A phenylalanine on one of the target's helices sat at the heart of this site, with a methionine and an isoleucine beside it and several glutamates around the rim. The target was an SMI1 / KNR4 family protein from Eubacteriales, and the binder was a helical minibinder of 82 residues. All structures and outcomes described here were computed, and none was confirmed by experiment.

Target sequence: MWNKKLQEIKKMNAIFGEEINDGATEKDIQRFLEEIGDVISEEYLHPYINVLKRVNGLEFNGFILYGIDSTLLNNEPKQPINGFIDNNRVWHENEWQRKYIFFGDSNTSWYTYDLLTNKYYELDKPSGEIVDEFDNIDLLVDKLFGDALQ

Starting binder: MSLEERIRRRISYRIRYFREAVEEVLESGDPEAREELIEAAKKLRGPFRSKPREVVENNPELARAFEEAADALEELIEKLEQ

In the starting model, the binder's R10, I11, L44, P47 and F48 gathered around target F16, while its I7 lay against target M12 and I15. The first helix also supplied the polar contacts: R6 paired with target E8, R10 and R14 paired with target E18, R9 held the target's terminal Q150, and Y13 reached target E59, N61 and G62. Each new design was made from the best one so far, the incumbent, and compared with it.

I11->M + F48->M was predicted to strengthen binding. Both positions, one on the binder's first helix and one on its second, rested against target F16 before and after. Elsewhere, binder R9 gained a hydrogen bond to the backbone of target A148, and binder P47 came to touch target G17. Flexible methionines may have fitted around the ring more easily than a branched or aromatic side chain, though neither change was tested alone. This design became the incumbent.

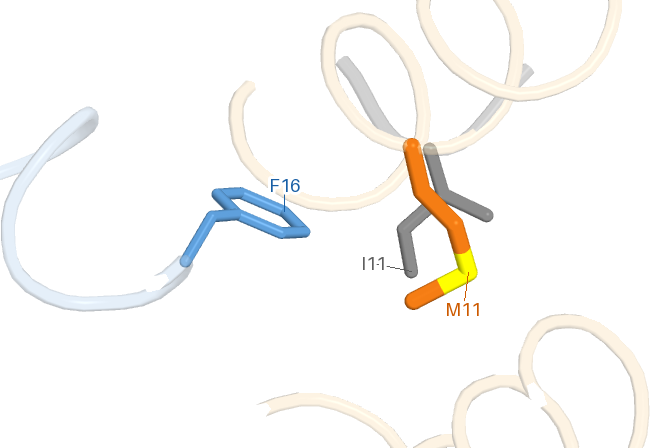
Binder I11->M is shown beside target F16, with the old side chain gray, the new one orange and target residues blue, as in all the close-ups. The close-ups each come from a single predicted structure, whose polar contacts are dashed; the discussion ignores those that don't recur across predictions.

With L3->F + R10->L, predicted binding was much weaker, and the binder could no longer be placed reliably. Binder L3 had only grazed target M12, but R10 had lain against target F16 and F60, formed a salt bridge with E18 and donated a hydrogen bond to N61. Leucine can make neither polar contact, which makes that change the likelier cause, although the phenylalanine may have contributed.

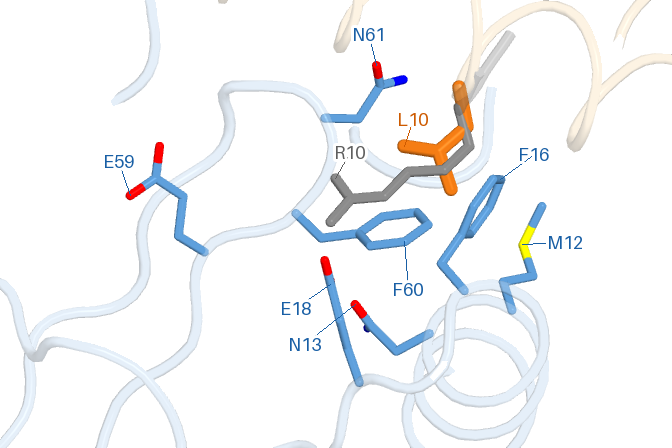
Binder R10->L is shown among target residues including F16, E18, F60 and N61.

R6->F + L44->G was predicted to weaken binding greatly and gave no dependable model of the complex. In the incumbent, binder R6 had paired with target E8 and leaned on M12, while binder L44 had helped cover target F16. The changes removed a charge pair and a hydrophobic contact together, and glycine also tends to destabilize a helix. Any of these could have mattered.

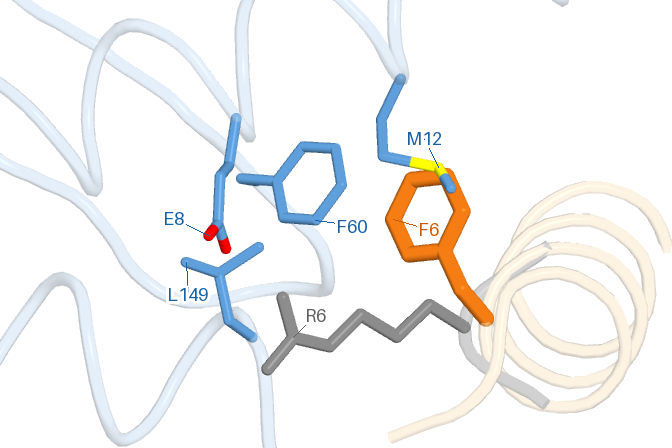
Binder R6->F is laid onto the earlier design's pose, near target E8, M12, F60 and L149.

Predicted binding was far weaker after L3->Q + F66->N, with the binder's placement left uncertain. The old contacts did little to explain this, since binder L3 had only brushed target M12, and binder F66 had scarcely reached target I15 and F16. One possibility is that F66, on the third helix, supported the binder's own hydrophobic packing, a role that a small, polar asparagine would fill poorly.

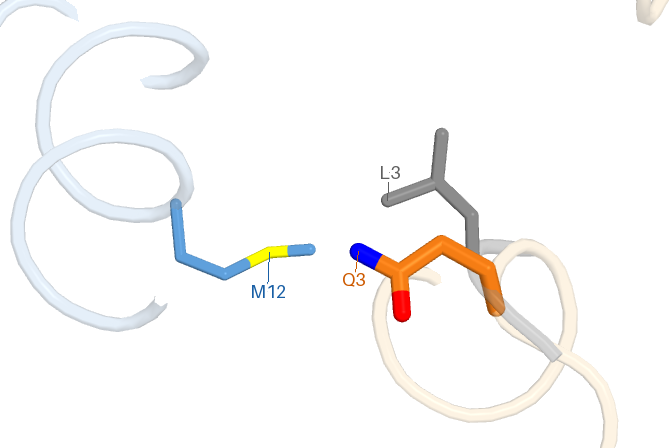
Binder L3->Q is overlaid on the earlier design's pose, next to target M12.

R14->K + L44->V left predicted binding about the same. Lysine at binder position 14 kept the salt bridge to target E18, suggesting that either positive side chain could serve there. The shorter valine gave up leucine's contact with target F16 and only skimmed E18, so that part of the ring's cover appeared dispensable in this pairing. Neither change was carried forward.

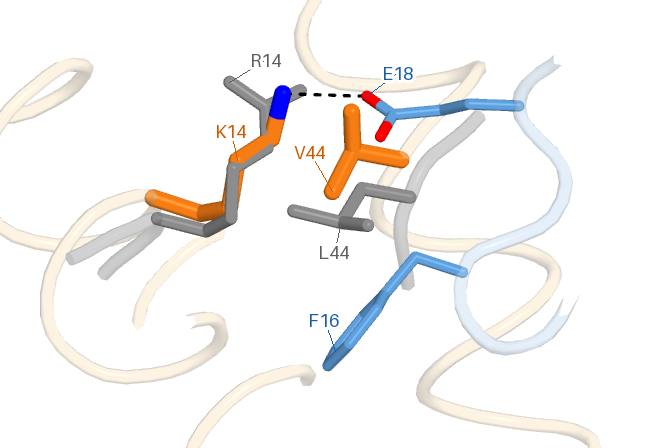
Binder R14->K + L44->V is shown with target F16 and E18.

P47->A, made alone, was predicted to strengthen binding. Alanine on the binder's second helix stayed against target F16 but dropped proline's contact with G17. Binder F66 now settled onto target I15, and binder R10 took over from R6 in touching target M12. Alanine restores the backbone amide hydrogen that proline lacks and takes less room, so it may have eased the helix into a better seat. The change joined both methionines in the incumbent.

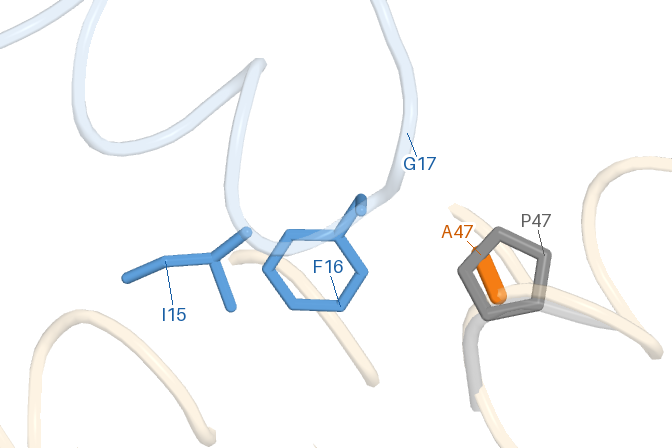
Binder P47->A is shown near target I15, F16 and G17.

R10->F made predicted binding much weaker, and no trustworthy arrangement of the two proteins emerged. By this point the binder's arginine had been touching target M12, F16 and F60, hydrogen bonding to N13 and N61, and pairing with E18. Arginine suits such a mixed pocket because its hydrocarbon stem can lie on hydrophobic groups while its charged tip reaches polar ones. A rigid phenyl ring presumably took up the space while leaving the polar partners unsatisfied.

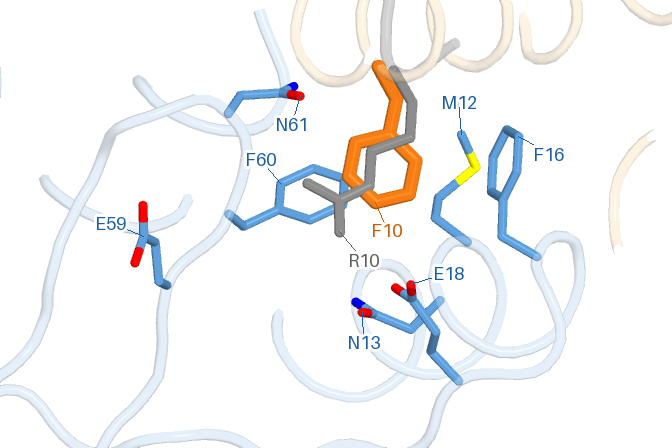
Binder R10->F is shown with target M12, N13, F16, E18, E59, F60 and N61.

M11->F was predicted to weaken binding sharply, leaving the docking unresolved. Binder position 11 had touched target F16 both as isoleucine and as methionine. Since all three side chains are hydrophobic, shape was the probable difficulty: a broad, stiff ring may not have fitted among the other binder residues crowded around target F16.

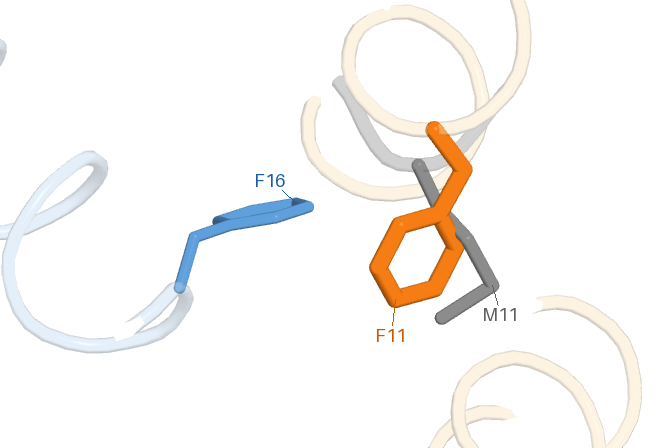
Binder M11->F is shown next to target F16.

For Y13->Q, predicted binding was weaker. The binder's tyrosine had lain across target E59, N61 and G62, with hydrogen bonds to E59 and the backbone of G62. Glutamine retained only the contact with target N61. Although it can form hydrogen bonds, it apparently lacked the reach and flat surface needed to span this strand and loop, and the incumbent kept its tyrosine.

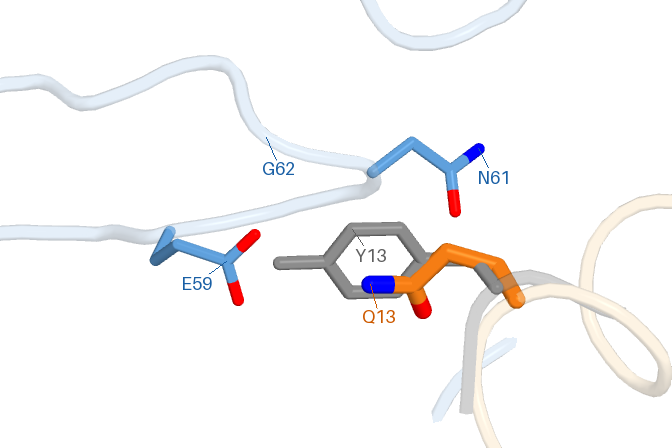
Binder Y13->Q is shown alongside target E59, N61 and G62.

R9->D + A47->L led to far weaker predicted binding. Aspartate at binder position 9 lost the hydrogen bond to the backbone of target Q150 and hardly reached that residue. Binder L47 still touched target F16, but binder I7, R10 and Y13 lost their packing against target F16, M12 and E59, respectively. A short acidic side chain is a poor partner for the backbone oxygens at the end of a chain, and the larger leucine may also have shifted the binder. The two effects could not be separated.

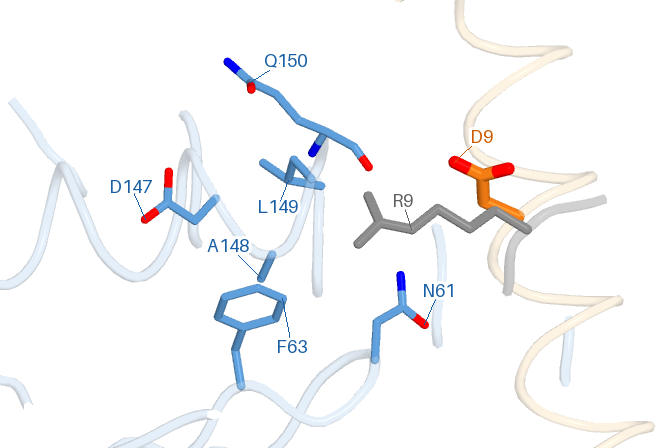
Binder R9->D is shown with target N61, F63 and the stretch from D147 to Q150.

R9->K + R10->F was predicted to weaken binding severely, with no convincing bound position. Lysine preserved the charge of binder R9, which had held target Q150, whereas phenylalanine again removed the groups that had bonded to target N13, E18 and N61. R10->F had produced a similar result alone, so this design said little about the lysine.

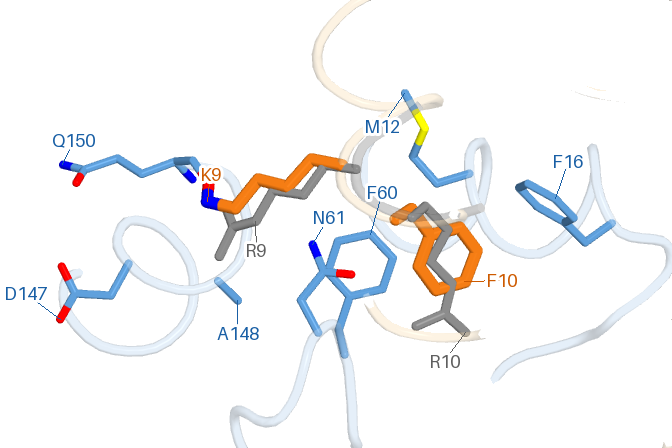
Binder R9->K + R10->F is shown among target residues including F16, F60, N61 and Q150.

After I7->F + R10->W, predicted binding was much weaker and the complex could not be modelled with confidence. Binder I7 had fitted against target M12, I15 and F16, where an aromatic ring may have been too bulky. Tryptophan at binder position 10 offered one hydrogen bond donor but no charge for target E18. The result matched those for leucine and phenylalanine there, although the share due to I7->F remained unknown.

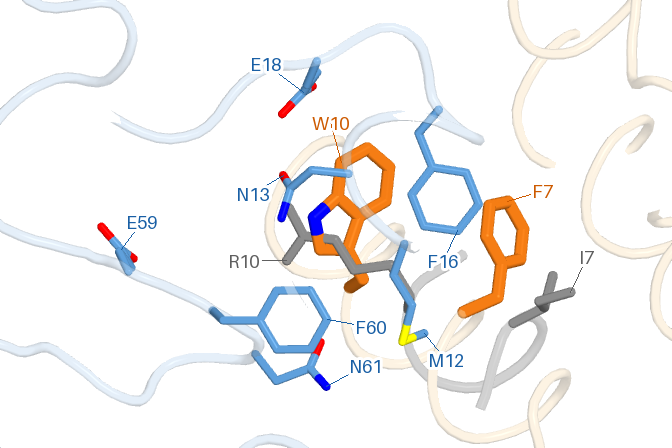
Binder I7->F + R10->W is shown with target residues including M12, F16, E18 and N61.

With L3->E + R9->K, predicted binding was stronger. Where the binder's leucine had scarcely met target M12, glutamate lay against it and formed a salt bridge with target K11. Binder K9 kept arginine's contacts with target Q150. Binder R6 gained packing against target L149 and binder F66 against target F16, while binder R10 lost its contact with target M12. The new charge pair is a plausible source of the gain, but it was not tested alone. Both changes entered the incumbent.

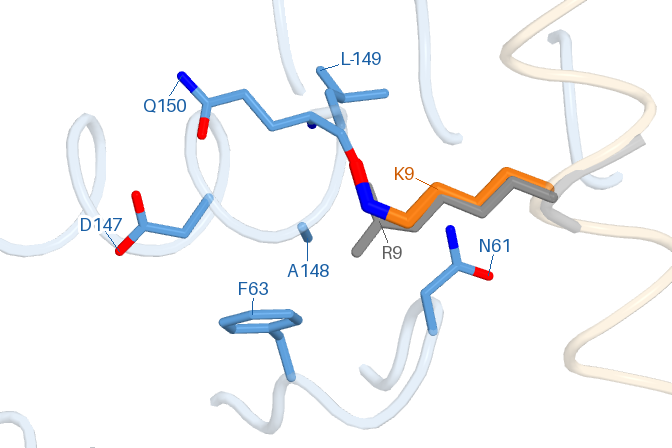
Binder R9->K is shown near target N61, F63 and residues D147 to Q150.

R10->A + F66->I was predicted to weaken binding. Binder A10 kept only the contact with target F16, and binder I66 made no lasting contact where phenylalanine had met target I15 and F16. Binder I7 and Y13 lost contacts too. However, binder R14 now lay against target F16 and took over the hydrogen bonds to N13 and N61. A small alanine may have left room for this substitute arginine, which could explain why the loss was milder than with bulky replacements of R10.

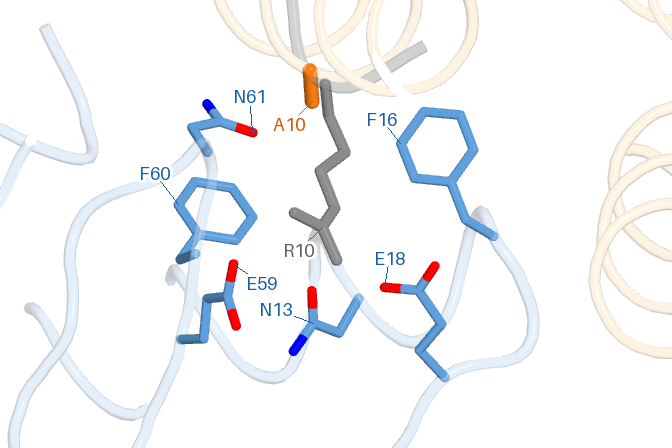
Binder R10->A is shown with target N13, F16, E18, E59, F60 and N61.

R14->S + P52->I gave much weaker predicted binding. Serine at binder position 14 lost the salt bridge to target E18, and isoleucine in the binder's loop found no steady partner where proline had brushed target I15. Binder K51 came to rest on target I15, but binder R6, I7 and Y13 each lost a packing contact. Since lysine had been tolerated at position 14, the missing charge was a likely cause, though replacing proline may also have loosened the loop.

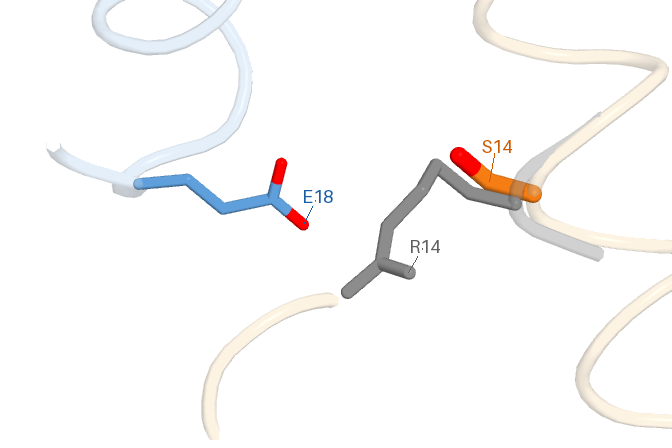
Binder R14->S is shown beside target E18.

F66->R was predicted to weaken binding greatly, and the binder found no reliable seat. Its phenylalanine had been lying against target I15 and F16, a hydrophobic surface poorly suited to a charged group. Together with the losses in the designs carrying asparagine or isoleucine there, this single change suggested that the aromatic ring mattered, whether for the interface, the binder's fold or both.

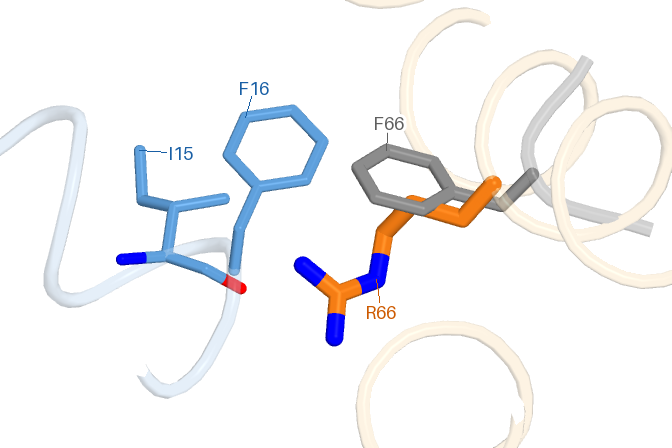
Binder F66->R is laid onto the earlier design's pose, beside target I15 and F16.

The best design overall carried L3->E + R9->K + I11->M + P47->A + F48->M. Its predicted binding was far stronger than that of the starting binder, and its interface was modelled with confidence.

Final binder: MSEEERIRKRMSYRIRYFREAVEEVLESGDPEAREELIEAAKKLRGAMRSKPREVVENNPELARAFEEAADALEELIEKLEQ

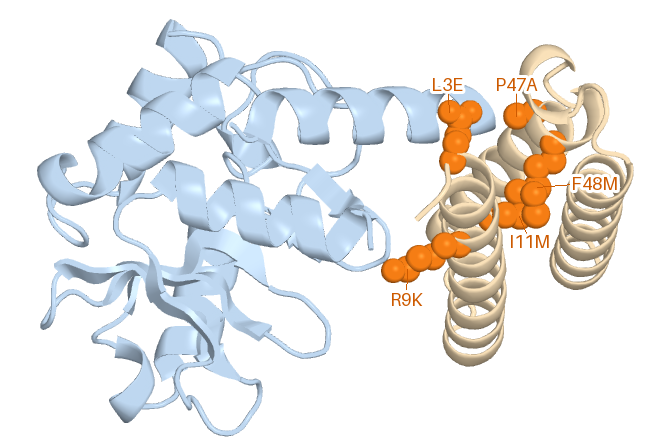
The whole final complex is shown with the target pale blue, the binder pale orange and the side chains that differ from the start as orange spheres.

The predictions favored a close hydrophobic collar around target F16 and neighboring M12 and I15. Binder I7, M11, L44, A47, M48 and F66 supplied it, with V55 at its edge. The preferred combination had flexible methionines at 11 and 48, a small residue at 47 and an aromatic ring at 66.

Around that collar, they favored arginine at binder position 10 to join the hydrophobic patch to target N13, E18 and N61, tyrosine at 13 to span target E59 to G62, and a positive side chain at 14 for target E18. At the rim, the best model paired binder E3 with target K11, binder R6 with target E8, and a long basic side chain at 9 with the backbone of target Q150. The clearest things to avoid in the binder were a bulky hydrophobic residue at 10, phenylalanine at 11, glutamine at 13 and arginine at 66. Less directly, the paired changes argued against an acid at 9, aromatic rings at 6 or 7, a loss of charge at 14 and glycine at 44.